A binder for this site on the ASCH domain-containing protein from Parachlamydia acanthamoebae has to satisfy mixed chemistry within a small area. A strand carries an acid, a cysteine and a tyrosine in a row, and a nearby helix presents another acid, a phenylalanine and a histidine. Rings call for close nonpolar contact, while polar groups need partners if they are to give up their water. The binder here is a nanobody of 118 residues. Every structure and binding outcome below comes from prediction, and nothing has been measured.

Target sequence: MLDINVEDQFFKLIKQGKKTVEGRLAKSKFLNLAPGDCLRINNQLIVFVQRVDCYPFFRDMLFHEGLKNVLPGCASLDEGENIYYRFYSREDEKKFGVIAVKLKLE

Starting nanobody: QVQLVETGGGLVQAGGSLRLSCATSGFTFSINDMGWYRQAPGKERELVASIKADGRAIYADSVKGRFTISRDNAKNTISLEMNSLKPDDTAVYYCNIIARRLRAFDNWGQGTQVTVSS

Numbering runs sequentially along each chain and follows no antibody scheme. At the start, the nanobody's D33 (CDR1) and S50 (CDR2) hydrogen-bond to the target's H64. Framework L47 lies against target D60 and F63, I58 (CDR2) against F63 and H64, and I98 (CDR3) against Y55 and H64. Each mutant is made from, and compared with, the best design so far, called the incumbent. Edits always refer to the nanobody.

## Mutant 1

With D33->I/A99->G, predicted binding is greatly reduced. In the incumbent, D33 hydrogen-bonds to target H64, and A99 in CDR3 grazes target C54. The mutant cannot be placed reliably on the target. Isoleucine has no polar side-chain group to offer the histidine, and glycine may loosen the loop, but their shares of the loss cannot be separated.

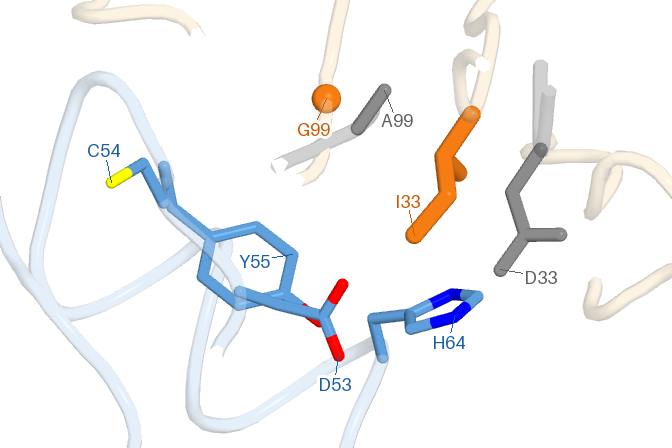
D33->I/A99->G near target D53, C54, Y55 and H64, with old side chains in gray, new ones in orange and target residues in blue. In every panel, a dashed line is a polar contact in that particular model; some don't hold up in repeat predictions, and the text doesn't count them.

## Mutant 2

D33->E alone sharply reduces predicted binding, and again no trustworthy binding mode emerges. Glutamate keeps the carboxylate but extends it by a methylene. Charge is evidently not enough, and the hydrogen bond to target H64 probably depends on the shorter reach of aspartate.

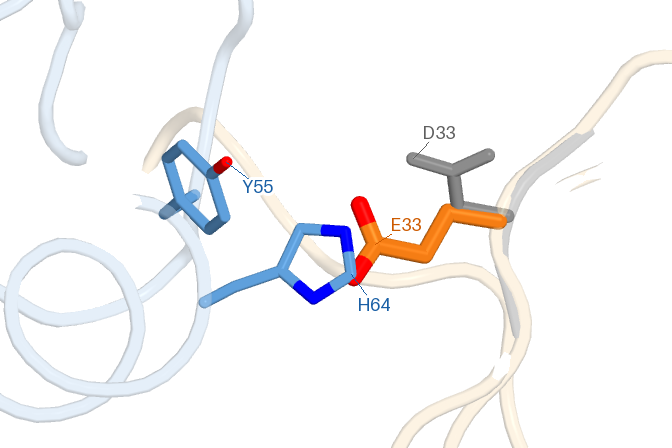
D33->E beside target Y55 and H64, with the mutant laid onto the incumbent's pose.

## Mutant 3

Predicted binding is improved by L102->F in CDR3. Leucine and phenylalanine both only brush target C54, so the ring's own contacts do not explain the gain. The neighboring R103 acquires a hydrogen bond to the backbone of target K95, which suggests an indirect effect on how the loop sits. This mutant becomes the incumbent.

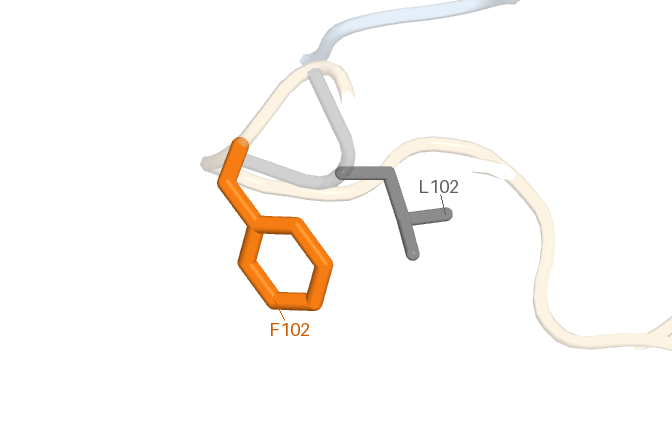
L102->F, with no target residue close enough to be drawn.

## Mutant 4

The CDR3 pair I98->V/R101->K improves predicted binding. Valine preserves isoleucine's contact with target Y55 and H64. Where R101 only skimmed target C54, lysine forms a salt bridge with D53 and a hydrogen bond to the backbone of V52. Meanwhile, the nanobody's R103 gives up its bond to target K95 and its side-on contact with F96.

Pairing an amine with the strand's acid and backbone is a plausible source of the gain, although neither edit is tested alone. Both are carried forward.

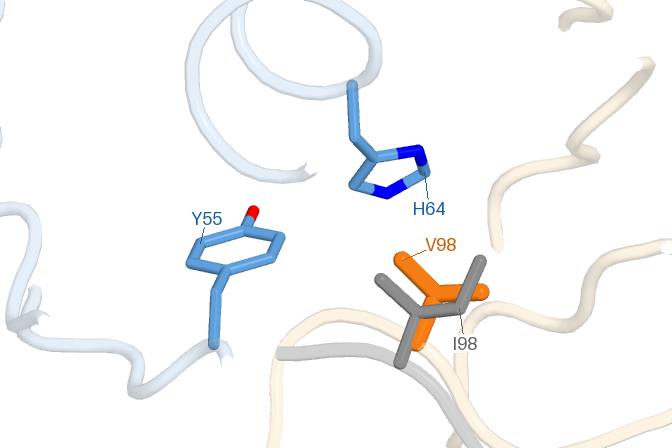
I98->V beside target Y55 and H64.

## Mutant 5

F105->L leaves predicted binding reduced. This CDR3 phenylalanine rests against target C54, Y55 and P56, where the strand runs into a loop, and leucine makes no lasting contact with the target. Both are hydrophobic, so the difference probably lies in shape: a flat ring can cover a patch that the shorter, branched side chain misses.

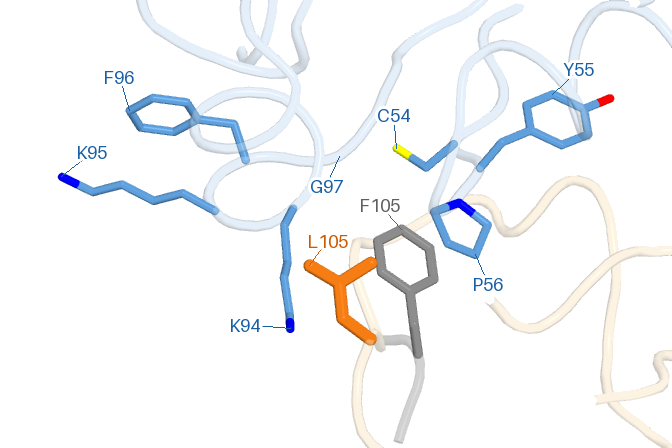
F105->L near target C54, Y55, P56 and the stretch from K94 to G97.

## Mutant 6

Under R103->S/F105->M, predicted binding is heavily reduced. In the incumbent, R103 in CDR3 stretches along target A26, L31 and C54 and hydrogen-bonds to the backbone of F96. Serine keeps only the C54 contact, while methionine fails to hold the patch that F105 covered. The loop seems to lose both the reach of the arginine and the face of the ring.

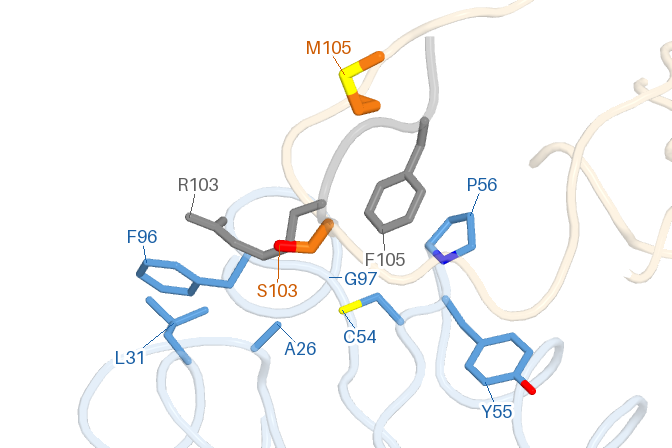
R103->S/F105->M among target A26, L31, C54, Y55, P56 and F96.

## Mutant 7

D33->Y reduces predicted binding by a wide margin. The hydrogen bond to target H64 disappears, the tyrosine settles against Y55 and P56, and the nanobody shifts on the target. In the new position, its Y37 hydrogen-bonds to target D60, and its K52 forms a salt bridge with D53 and a hydrogen bond with Y55. However, V98 leaves target H64, and A99 leaves D53 and Y55. The new polar contacts apparently do not repay the loss of the original fit.

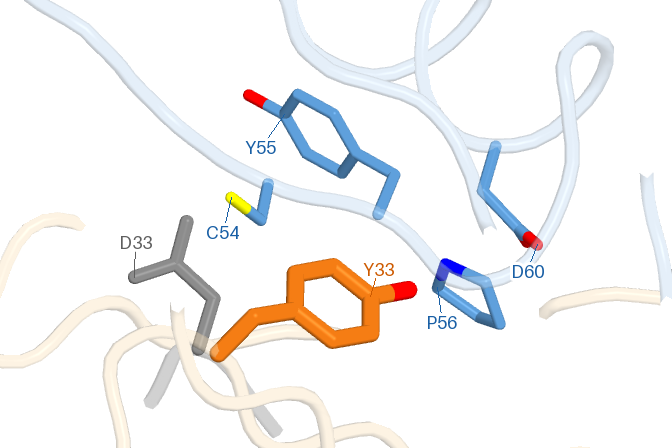
D33->Y near target C54, Y55, P56 and D60, with the old binder laid onto the new pose.

## Mutant 8

For R103->M/F105->Y, predicted binding is strongly reduced. Tyrosine retains the phenylalanine's contacts with target C54, Y55 and P56 and adds a hydrogen bond to the C54 backbone. Methionine, in contrast, just grazes C54, losing the arginine's contacts with A26 and L31 and its bond to F96. The contacts point to position 103 as the likelier cause, though a cost from the tyrosine hydroxyl cannot be excluded.

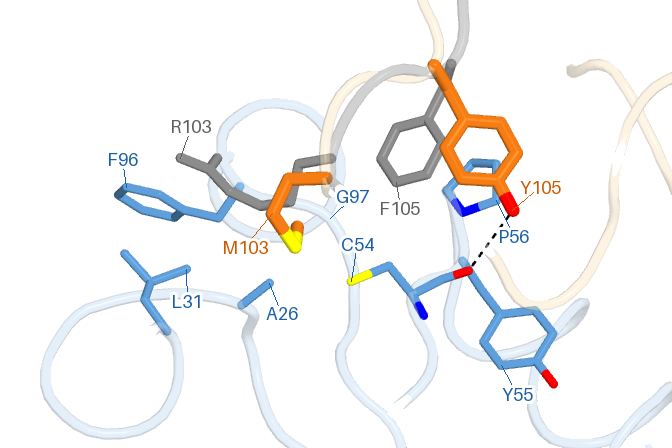
R103->M/F105->Y among target A26, L31, C54, Y55, P56 and F96.

## Mutant 9

The combination K52->S/V98->L greatly reduces predicted binding. K52 in CDR2 has only a glancing contact with target H64, and serine has none that persists. Leucine still meets target Y55 and H64. Elsewhere, the nanobody's Y37 gains contact and a hydrogen bond with target D60, and S50 reaches F63.

These contacts do not account for so large a loss. Position 98 may prefer the beta-branched shape of valine and isoleucine, or K52 may matter more than its light contact implies.

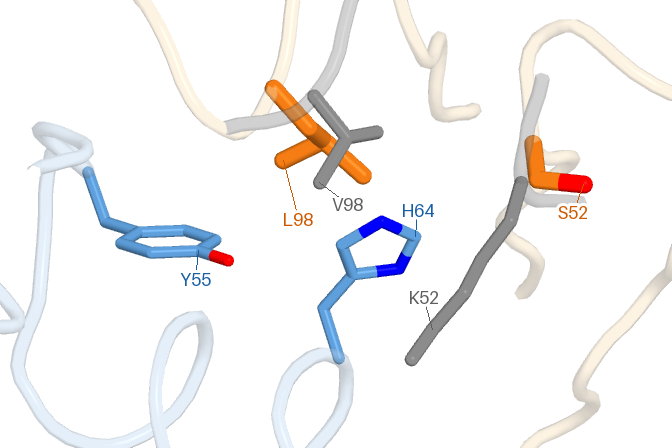
K52->S/V98->L beside target Y55 and H64.

## Mutant 10

Predicted binding is much reduced with K101->R/F105->G. Arginine maintains the salt bridge to target D53 but drops the hydrogen bond to the V52 backbone. Glycine leaves the C54, Y55 and P56 patch uncovered. Since even leucine at 105 is costly, removing the side chain probably contributes, and the arginine may add to the loss.

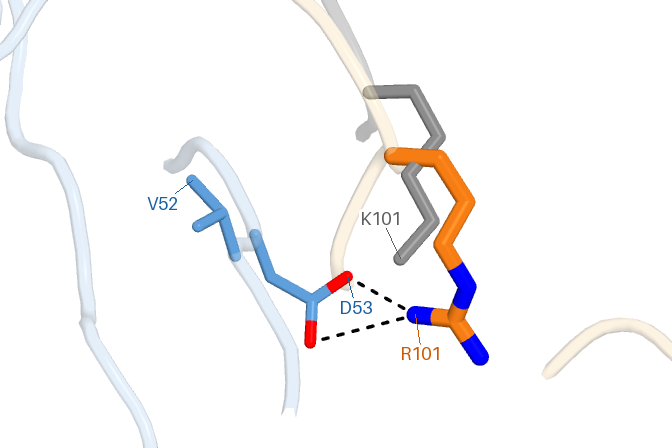
K101->R beside target V52 and D53.

## Mutant 11

Y59->L/A99->L reduces predicted binding severely. In the incumbent, Y59 in CDR2 is at the edge of target F63, while the methyl group of A99 sits against D53 and Y55. No reliable complex is predicted for the mutant. Crowding by leucine at 99, so close to the strand, is a reasonable guess, but that edit is not isolated.

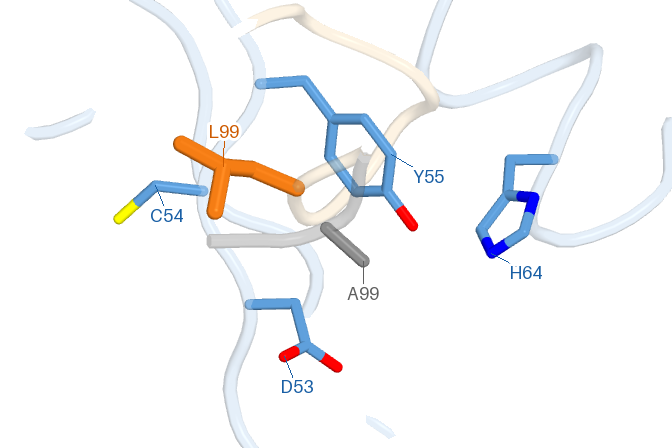
A99->L near target D53, C54, Y55 and H64, with the mutant laid onto the incumbent's pose.

## Mutant 12

With A99->S/K101->R, predicted binding is again greatly reduced. Serine keeps alanine's contacts with target D53 and Y55. Arginine holds the hydrogen bond to the V52 backbone and touches P35, but the salt bridge to D53 is gone.

Here and in mutant 10, arginine manages only part of what lysine does, suggesting that the compact amine fits this spot better. Burying a serine hydroxyl could also carry a cost.

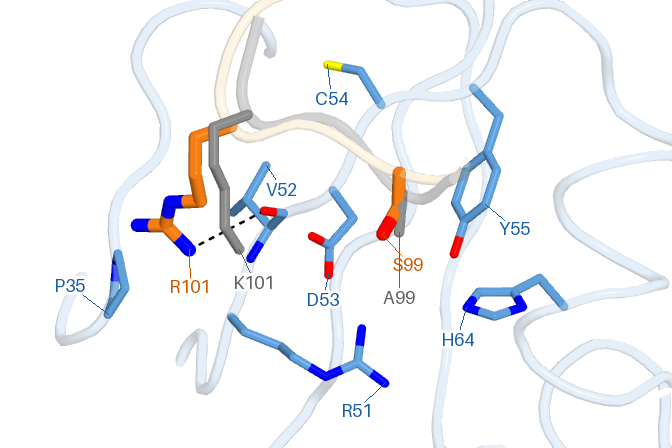
A99->S/K101->R near target P35, V52, D53 and Y55.

## Mutant 13

S50->M/F105->W leaves predicted binding far reduced. Methionine trades serine's hydrogen bond to target H64 for nonpolar contact with F63 and H64, and the nanobody's I58 loses touch with H64. Tryptophan, although aromatic, does not stay on the C54, Y55 and P56 patch. Both new side chains may be too bulky for their places, and either could explain the result.

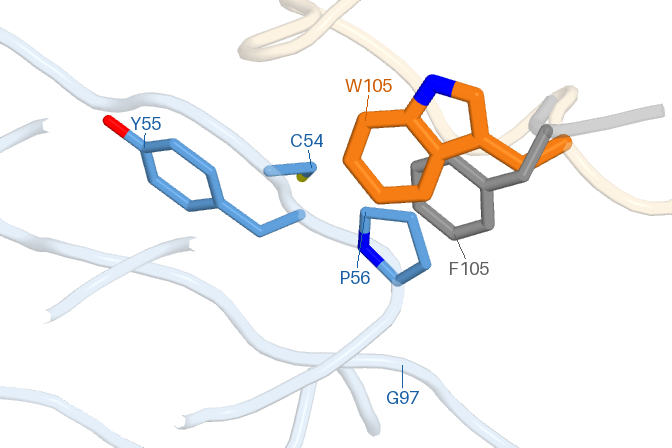
F105->W near target C54, Y55, P56 and G97.

## Mutant 14

N32->T/Y59->V improves predicted binding. Neither asparagine nor threonine at 32, in CDR1, engages the target consistently, and valine at 59 brushes target F63 much as tyrosine did. The contacts offer no explanation, though beta-branched residues next to D33 and I58 might help position those side chains. Both edits pass into the new incumbent.

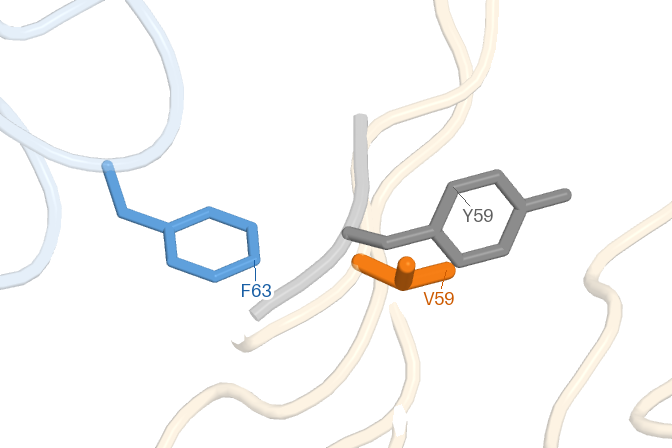
Y59->V beside target F63.

## Mutant 15

V98->D/A99->L sharply reduces predicted binding. The incumbent's V98 nestles against target Y55 and H64, with A99 against D53 and Y55, whereas the mutant finds no dependable placement. Aspartate would bring charge into a nonpolar contact, and leucine would add bulk against the strand. Both mutants carrying A99->L behave this way, but each has a second edit.

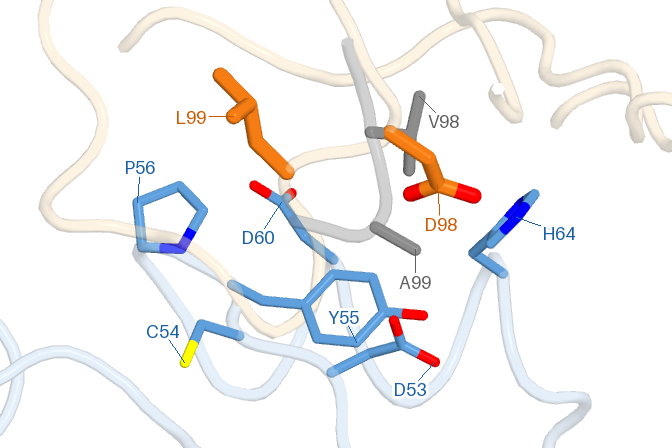
V98->D/A99->L near target D53, Y55, D60 and H64, with the mutant laid onto the incumbent's pose.

## Mutant 16

Predicted binding is drastically reduced by I58->F/F105->G. The incumbent uses I58 against target F63 and H64 on the helix, and F105 against C54, Y55 and P56. With both changed, the modelled placement is too uncertain to read. Loss of the ring at 105 could be sufficient, so this says little about phenylalanine at 58.

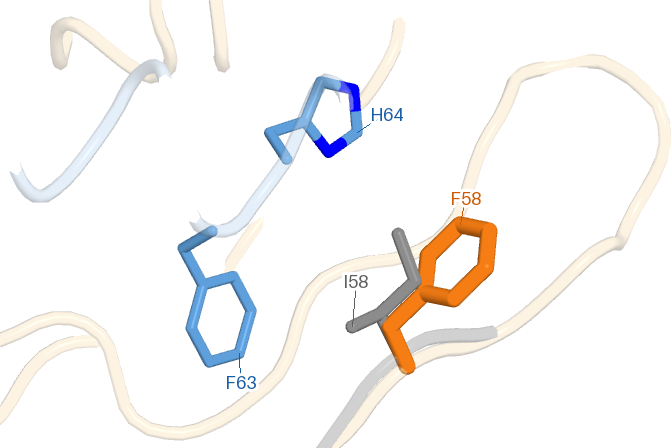
I58->F beside target F63 and H64, with the mutant laid onto the incumbent's pose.

## Mutant 17

After A104->G, predicted binding is essentially unchanged. Although it lies between R103 and F105 in CDR3, this position makes no sustained contact with the target as either residue, so the methyl group appears dispensable. The incumbent keeps its alanine.

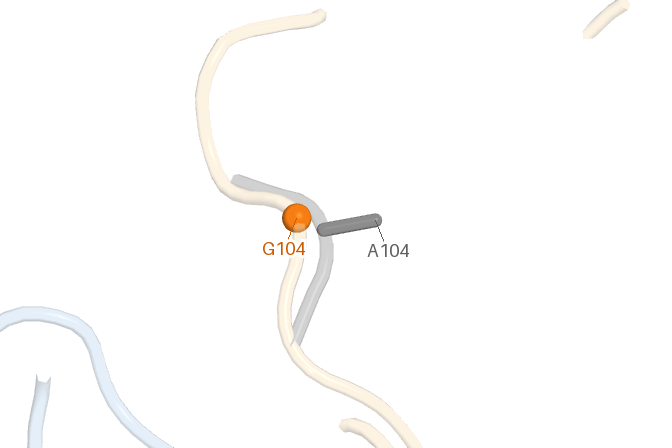
A104->G, with no target residue near enough to be drawn.

## Mutant 18

S50->Y/R103->E greatly reduces predicted binding. In the incumbent, S50 hydrogen-bonds to target H64 and R103 lies along A26, L31 and C54, while the mutant yields no credible complex. Tyrosine probably crowds the histidine, and glutamate shortens the side chain at 103 and reverses its charge. Either could be responsible.

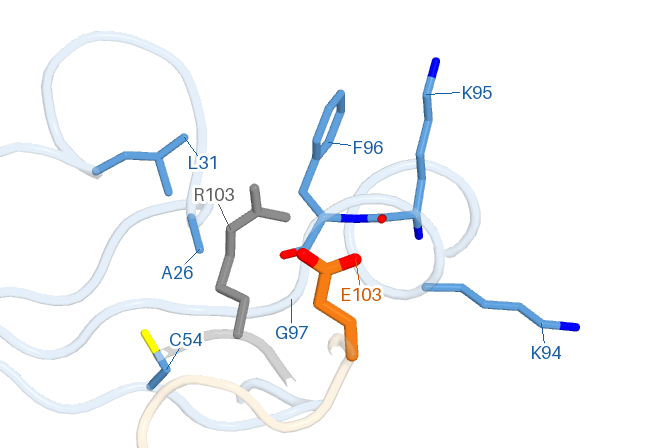
R103->E near target A26, L31, C54 and F96, with the mutant laid onto the incumbent's pose.

## The resulting design

The best design overall is mutant 14, which carries N32->T/Y59->V/I98->V/R101->K/L102->F. Its predicted binding is greatly improved over the start, and its interface is modelled with confidence.

Final nanobody: QVQLVETGGGLVQAGGSLRLSCATSGFTFSITDMGWYRQAPGKERELVASIKADGRAIVADSVKGRFTISRDNAKNTISLEMNSLKPDDTAVYYCNIVARKFRAFDNWGQGTQVTVSS

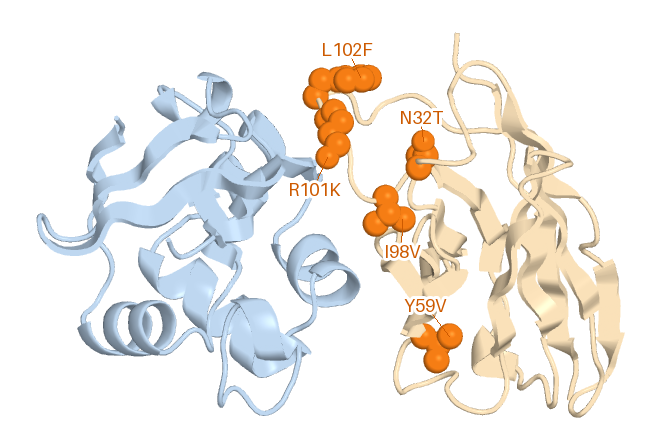
The whole final complex, with the target in pale blue, the nanobody in pale orange and the side chains that differ from the start as orange spheres.

## What this target wants

On the helix, the predictions favor short polar partners for target H64: aspartate at nanobody position 33 and, less firmly established, serine at 50. Around them, L47 and I58 cover target F63, K52 lies against H64, and a beta-branched aliphatic residue at 98 spans Y55 and H64.

Along the strand, they favor alanine at 99 against target D53 and Y55, and lysine at 101 to engage both D53 and the V52 backbone. Between these, R100 makes a backbone-to-backbone hydrogen bond with C54. A long arginine at 103 reaches target A26, L31 and C54, and phenylalanine at 105 covers C54, Y55 and P56, a contact that only tyrosine preserves among the replacements tried. F102, and T32 with V59, are favored despite little direct contact.

The clearest things to avoid are a larger residue at 33, even another acid, and loss of the ring at 105. Paired edits also argue against bulk at 50 or 99, charge at 98 and replacing R103. New hydrogen bonds elsewhere are not expected to make up for disturbing the close fit around target Y55 and H64.